A phenylalanine ends the target chain, the last of three in a row, and offers a binder both an aromatic ring and backbone atoms for hydrogen bonding. The target is an NlpC/P60 domain-containing protein from Bacteria candidate phyla, and the sequence used may be only one domain of it. The binder was a nanobody (VHH) of 113 residues. All structures and outcomes here were computed, and none was confirmed by experiment.

Target sequence: MRKTVYFLLIFLFIFSGCVSPQKRGISNVRKGIVSDAKKYIGVKYKYGGTDPNGFDCSGFVQFVYRKNGIIIPRTVSEMEKVAVRVKNPKIGDIVTFSDPLHVGILIGGNKFIHSSSSRGVVIDKLSEKWYKNKIRGYFTFFF

Starting nanobody: DVQLQASGGGSVQAGGSLRLSCVASQNIYSFSIIGWYRQVPGSQRERVALIINRVTDYAGSVEGRFTISRDNAKNSIYLQMNNLKPEDSAVYYCRAFDGRTYWGQGTQVTVSS

A model of the two together, with the target as the first chain:
Amino acid sequence: MRKTVYFLLIFLFIFSGCVSPQKRGISNVRKGIVSDAKKYIGVKYKYGGTDPNGFDCSGFVQFVYRKNGIIIPRTVSEMEKVAVRVKNPKIGDIVTFSDPLHVGILIGGNKFIHSSSSRGVVIDKLSEKWYKNKIRGYFTFFF
Amino acid sequence: DVQLQASGGGSVQAGGSLRLSCVASQNIYSFSIIGWYRQVPGSQRERVALIINRVTDYAGSVEGRFTISRDNAKNSIYLQMNNLKPEDSAVYYCRAFDGRTYWGQGTQVTVSS
Repeated sequence: MRKTVYFLLIFLFIFSGCVSPQKRGISNVRKGIVSDAKKYIGVKYKYGGTDPNGFDCSGFVQFVYRKNGIIIPRTVSEMEKVAVRVKNPKIGDIVTFSDPLHVGILIGGNKFIHSSSSRGVVIDKLSEKWYKNKIRGYFTFFF
Repeated sequence: DVQLQASGGGSVQAGGSLRLSCVASQNIYSFSIIGWYRQVPGSQRERVALIINRVTDYAGSVEGRFTISRDNAKNSIYLQMNNLKPEDSAVYYCRAFDGRTYWGQGTQVTVSS
């Protein structure tokens, strides 16, 4: 009888560690966005594209957000209007660029993932000369 | 246009409980983010609790004391507030988001010592 109870207590501890309650649900959603975005590295760019057959820049971001249960606008301009501008963005937040108008998802470490018109879905650094001077802002949907 | 109507505020002593309700003019299962926010005069509106899809999130100051829930059949969002403290006194607002943001009008919560 005591060995069976002891066995159940050990079992509960193990499963409690594996099935911990979700703390900071936004943080888990942000991590899910980053993880899902990376799965599509190498998908080609397609003007007007919104699915894995090809993405444009905002179509990629919208698709990834939708996979994480969040409906956001189709265009960069509308994303900027609906989201909140932030100085200190977190992973999963968006970065927008000018010339041409463009959007990517922040993934940490001074990096973002986006659908490039020439390279498809790729990771680039915010500090690269071509991106650094074209940043319009950082925006969050988690406000 | 979506209308949100918040209610259930009032005065209560510290340690007490209140349940806030927010009724939407349309089905709420289409909203990707729903939540409760609060504001003290002269301060920014702060996030209290969210539901994103099926995931909940709470401000650290209310975790363990407040519970957000939804009832899609009643088009309603709830905030159960237990063990209330004077610092919880604020106007509480509900929010829904479906690619556009909709705010309720707010309901006053006052917690006395």

Numbering runs sequentially along each chain and follows no antibody scheme. At the start, the binder's framework residues Y37 and R47 and its CDR3 residue R95 hydrogen-bonded to the backbone of the target's tail at F142 and F143, while binder F97 lay against target V82 and F141. CDR2 covered the target's R24 to I26 stretch and reached V29, G69, I70 and F142. In CDR1, S32 met target I70 and I71. Each step edited the best nanobody so far, called the parent.

## Step 1: V55S

V55S put a small polar side chain in place of a CDR2 valine that rested on target G25. Given this edit, binding was expected to be about the same, and the parent was kept. Serine rested on the same glycine, which suggests that this contact did not need valine's hydrophobic branch.

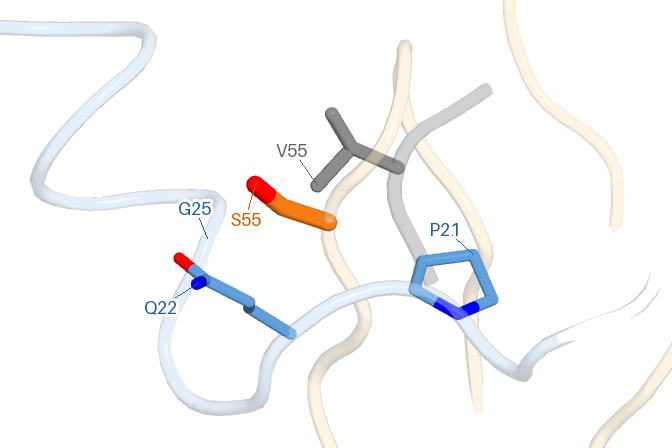
V55S beside target P21, Q22 and G25, with the old side chain in gray, the new one in orange and target residues in blue. Only one of the repeated predictions is pictured each time, with dashes for its possible hydrogen bonds; the text goes by what most predictions agree on, which may be fewer bonds.

## Step 2: N53S/D57N

Both edits fell in CDR2. N53 had touched target G69, while D57 had lain along target R24, G25 and I26, hydrogen-bonding to the backbone of the latter two. The predicted effect of N53S/D57N on binding was strongly negative, and the pair was dropped. The variant could not be placed reliably on the target. A carboxylate is a good partner for backbone NH groups, so replacing it with an amide may have been costly, but this step did not separate the two edits.

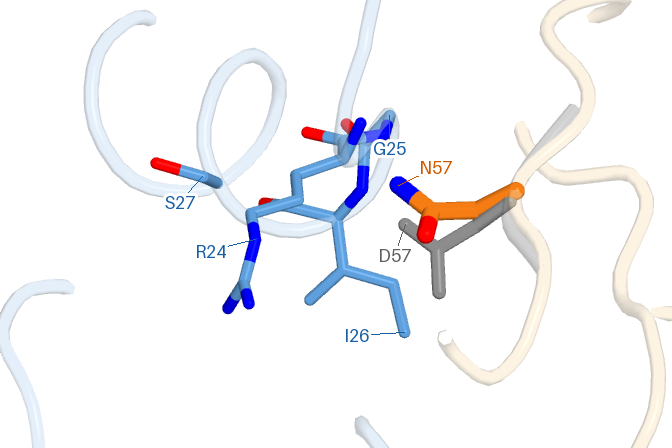
D57N near target R24, G25, I26 and S27, with the variant overlaid on the parent's pose.

## Step 3: N53G

N53G removed the side chain that lay against target G69. With this edit made, recognition of the target was predicted to continue largely unaltered, so the parent stayed. Glycine only grazed target G69, and binder Y58 picked up a contact with target Q22. The asparagine seemed dispensable in this parent, although the new contact may have offset a small loss.

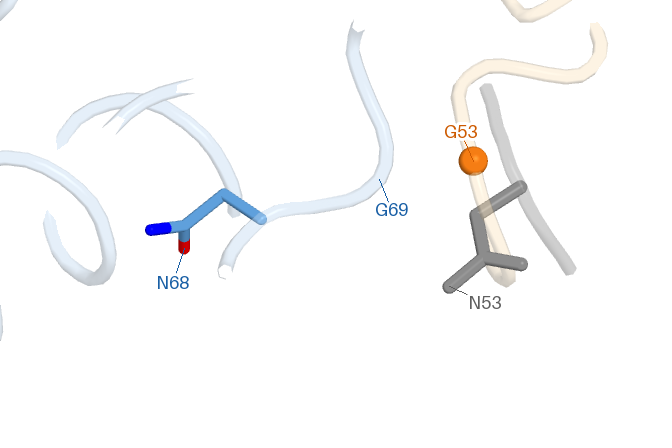
N53G beside target N68 and G69.

## Step 4: D57R

D57R reversed the charge of the CDR2 residue that touched target R24 and bonded to the backbone of target G25 and I26. Predicted affinity after the edit stood far below that of the parent, which was retained. No dependable pose emerged. Arginine is long and cannot accept hydrogen bonds as aspartate does, and it may also have been repelled by target R24. Together with step 2, this pointed to a preference for aspartate here.

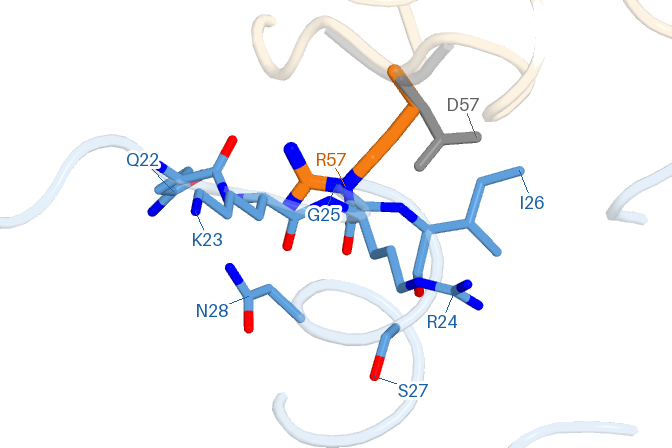
D57R against the target stretch from Q22 to N28, with the variant overlaid on the parent's pose.

## Step 5: I28L/I52V

Binder I28, in CDR1, had no lasting contact with the target. I52, in CDR2, sat on a hydrophobic patch formed by target V29, I70 and F142. The I28L/I52V variant gave a predicted gain in affinity and became the parent. L28 likewise made no stable contact, while V52 kept the isoleucine's partners and added target I26. A slightly smaller branched side chain may have let the patch settle closer. An indirect effect of L28 on CDR1 was also possible, so the gain belonged to the pair.

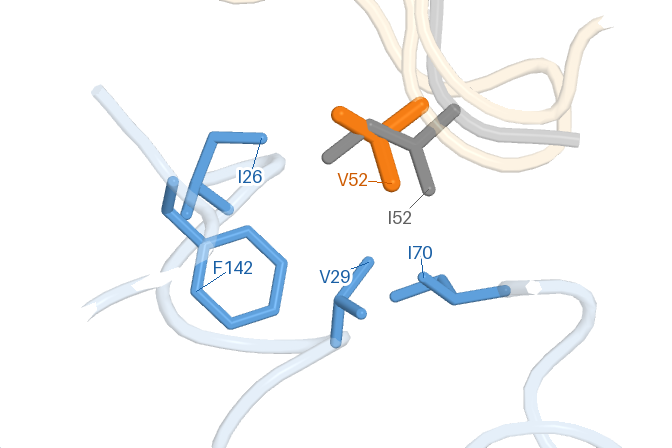
I52V among target I26, V29, I70 and F142.

## Step 6: Y58Q

Y58Q replaced a CDR2 tyrosine that had no consistent target contact. Versus the parent, the variant was predicted to be the weaker binder and was set aside. Glutamine only brushed target Q22, and a backbone-to-backbone hydrogen bond that the parent made between binder G99 and target I71 disappeared. The tyrosine may have supported the binding geometry indirectly, but its own contacts did not explain the loss.

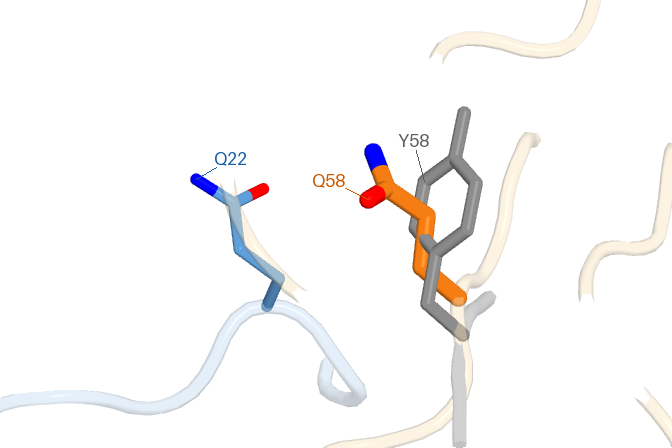
Y58Q near target Q22.

## Step 7: D98N

D98N neutralized a CDR3 aspartate that made only glancing contact with target I71. Given this edit, binding was expected to improve, and the variant became the parent. Asparagine touched target I71 just as lightly, so the contacts offered no explanation. One possibility is that a neutral amide cost less than a carboxylate to shield from water at the edge of the interface.

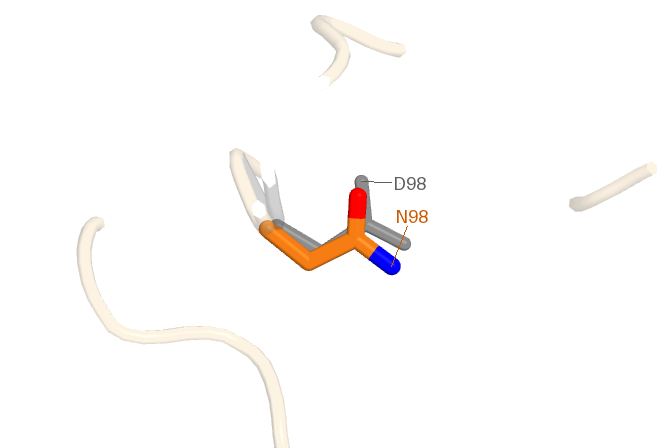
D98N, with no target residue near enough to be drawn.

## Step 8: S32V/R95V

In CDR1, S32 lay against target I70 and hydrogen-bonded to the backbone of target I71. In CDR3, R95 rested on target F143. The computed effect of S32V/R95V on binding was strongly negative, and neither edit was kept. The variant had no trustworthy placement on the target. Valine lacks both serine's hydroxyl and arginine's reach and charge, so either edit, or both, could have been responsible.

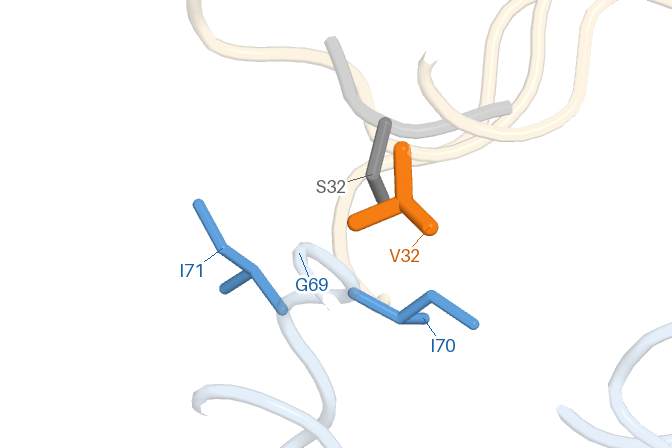
S32V near target G69, I70 and I71, with the variant overlaid on the parent's pose.

## Step 9: I33N/T56S

I33 in CDR1 lightly touched target I70 and F141, and T56 in CDR2 skimmed target R24 and G25. With I33N/T56S made, recognition of the target was predicted to deteriorate, and the parent stood.

N33 formed hydrogen bonds to the backbone of target F141 and F143, and binder F97 reached target F143, while S56 held no stable contact. Elsewhere, binder Y37 lost its bond to target F143, binder V52 left target V29, and binder G99 lost its bond to target I71. The new bonds may have come at the price of a shifted fit, though neither edit was tested alone.

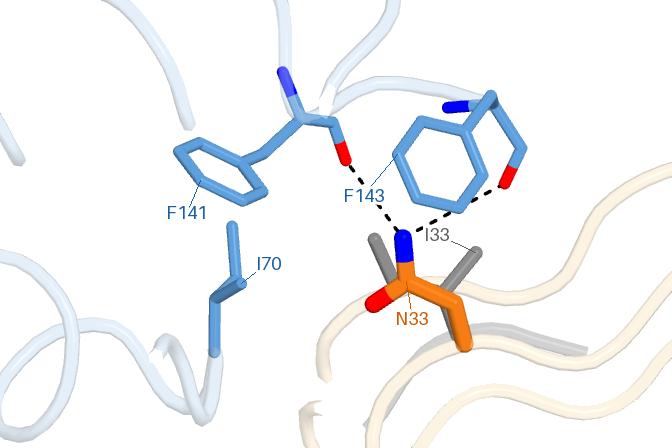
I33N beside target I70, F141 and F143.

## Step 10: T101N

T101N changed a CDR3 threonine that had no steady partner on the target. Predicted affinity after the edit stood far above that of the parent, and the variant took its place. N101 hydrogen-bonded to the backbone of target V82. Binder I33 now packed against target F141 and F142, and binder R47 against target F143. Asparagine's polar group reaches farther than threonine's, and the added bond probably helped seat the nanobody more closely around the aromatic tail.

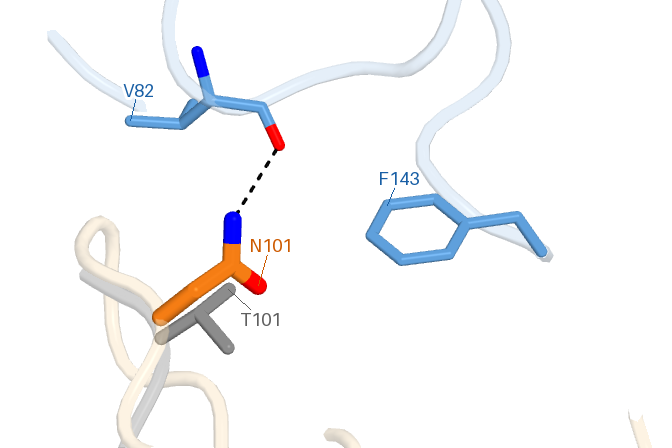
T101N beside target V82 and F143.

## Step 11: V52L/R95F

Binder V52 occupied the patch of target I26, V29, I70 and F142, while binder R95 both lay on target F143 and bonded to its backbone. The V52L/R95F variant gave a large predicted loss of affinity and was discarded. L52 no longer met target I70, and F95 touched target F143 without the hydrogen bond. Binder I33 also came away from target F141 and F142, and binder R47 lost its bond to target F142. A poorer shape at 52 and the missing polar group at 95 could both have contributed.

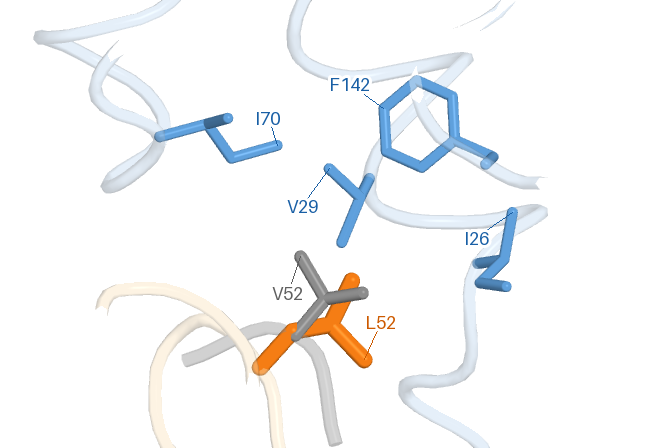
V52L among target I26, V29, I70 and F142.

## Step 12: V52Y

V52Y put a large aromatic residue where valine contacted target I26, V29, I70 and F142. Versus the parent, this variant was modelled as much the weaker binder, and valine stayed. Tyrosine lay on target G25, I26 and V29 and bonded to the backbone of the first two, but gave up target I70 and F142. Binder S32 regained its earlier bond to target I71, whereas binder I33 lost target F141 and F142 and binder N53 lost target G69. The ring was probably too bulky for the space that valine filled.

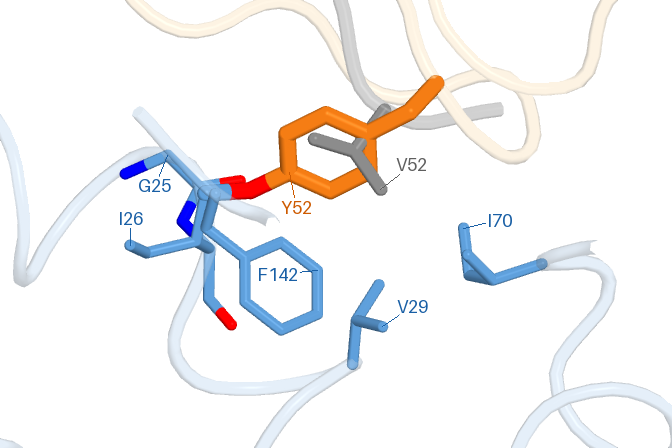
V52Y among target G25, I26, V29, I70 and F142.

## Step 13: L50N

L50N placed an amide in CDR2 where leucine had loosely bordered target I26, F142 and F143. Given this edit, binding was expected to diminish, and it was not carried forward. N50 bonded to the backbone of target F143, and binder S32 to that of target I71. However, binder R47 lost its bond to target F142, and binder I33 lost its packing against target F141 and F142. Leucine may have suited these hydrophobic surroundings better despite its light contact.

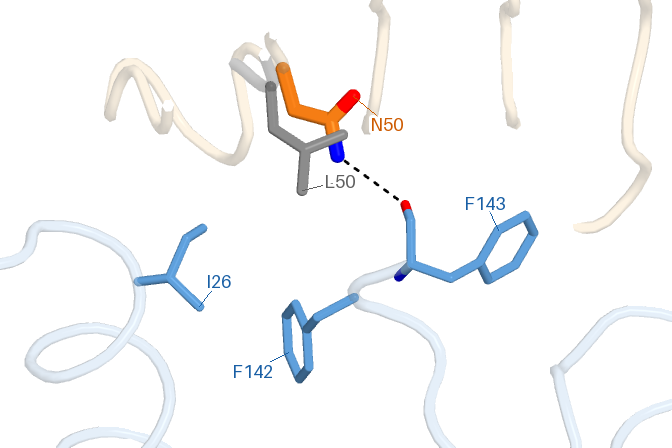
L50N near target I26, F142 and F143.

## Step 14: R95L

R95L replaced the CDR3 arginine that lay against target F143 and bonded to its backbone. The predicted effect on binding was strongly negative, and the parent was kept. No credible bound arrangement was found. This single edit isolated the importance of R95, in line with steps 8 and 11. Because F143 ends the modelled target chain, arginine may have paired with its terminal carboxylate, which leucine, valine and phenylalanine cannot do.

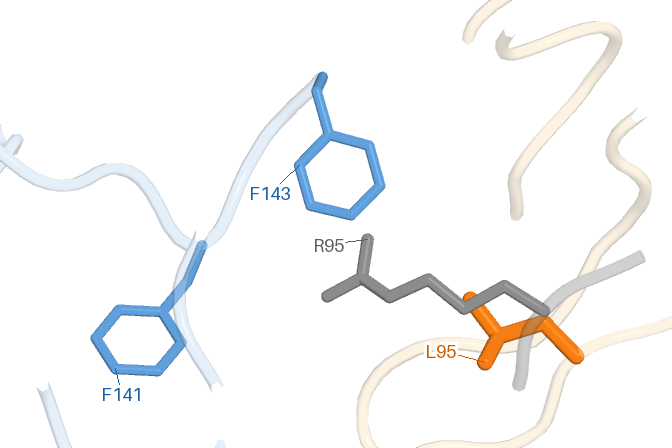
R95L near target F141 and F143, with the variant overlaid on the parent's pose.

## Step 15: N53F

N53F enlarged the CDR2 asparagine, which by now bonded to the backbone of target N68 as well as touching target G69. With this edit made, recognition was predicted to deteriorate, so asparagine remained. Phenylalanine kept the contact with target G69 but not the bond, and binder I33 lost target F142. Since glycine had been tolerated in an earlier parent, the ring's bulk may have mattered as much as the missing bond.

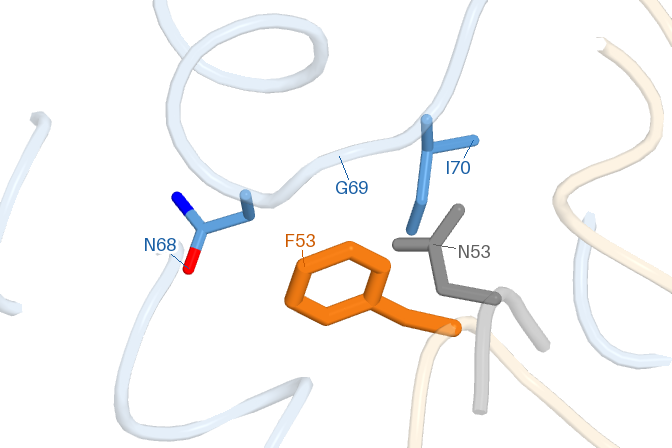
N53F beside target N68, G69 and I70.

## Step 16: N101I

N101I swapped the CDR3 amide that bonded to the backbone of target V82 for a hydrophobic side chain. Predicted affinity after the edit stood far below that of the parent, and it was rejected. Isoleucine lay against target V82 and F143 without the bond. Binder S32 recovered its bond to target I71, but the packing of binder I33 and R47 on the target's tail, gained in step 10, was lost. That reversal supported the idea that the asparagine's bond helped position the wider interface.

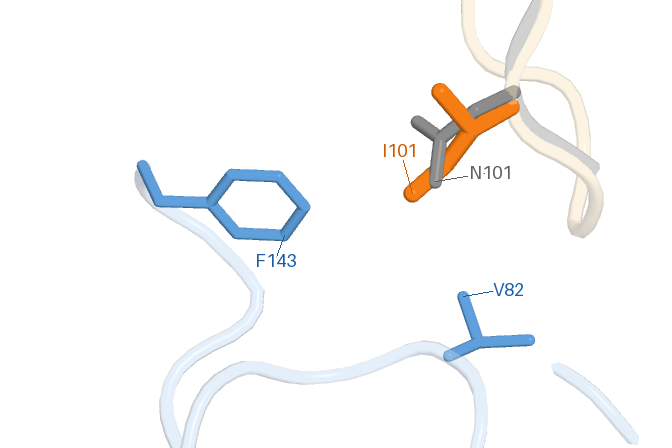
N101I beside target V82 and F143, with the parent overlaid on the variant's pose.

## What the predictions favored

The best design came from step 10 and carried I28L/I52V/D98N/T101N. It was predicted to bind far better than the starting nanobody, and its interface was modelled with confidence.

Final nanobody: DVQLQASGGGSVQAGGSLRLSCVASQNLYSFSIIGWYRQVPGSQRERVALIVNRVTDYAGSVEGRFTISRDNAKNSIYLQMNNLKPEDSAVYYCRAFNGRNYWGQGTQVTVSS

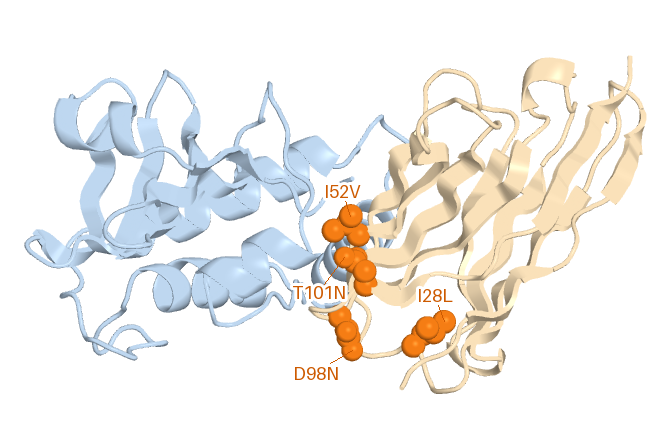
The whole final complex, with the target in pale blue, the binder in pale orange and the side chains that differ from the start as orange spheres.

The predictions favored a binder that surrounded the target's F141 to F143 tail with packing and also hydrogen-bonded to its backbone. Binder Y37, R47 and R95 supplied both, while I33, F97 and W103 added packing. Of these, only R95 was edited alone, and its long, positively charged side chain appeared important. Any pairing with a terminal carboxylate would depend on the natural target really ending there.

Around that core, the predictions favored asparagine at binder position 101 to reach the backbone of target V82, and a compact branched hydrophobic residue at 52 for target I26, V29, I70 and F142. They also favored aspartate at binder position 57, beside target I26, and asparagine over aspartate at 98. Binder L50 and Y58 did better than the amides tried in their place, while serine at 55 and glycine at 53 were tolerated in the starting design.

The predictions argued against aromatic bulk at binder positions 52 and 53, arginine at 57, and hydrophobic replacements at 95 and 101. They also gave little reason to add a hydrogen bond at the expense of existing contacts, as several variants that gained one while losing part of their hold on the target's tail were predicted to bind more weakly.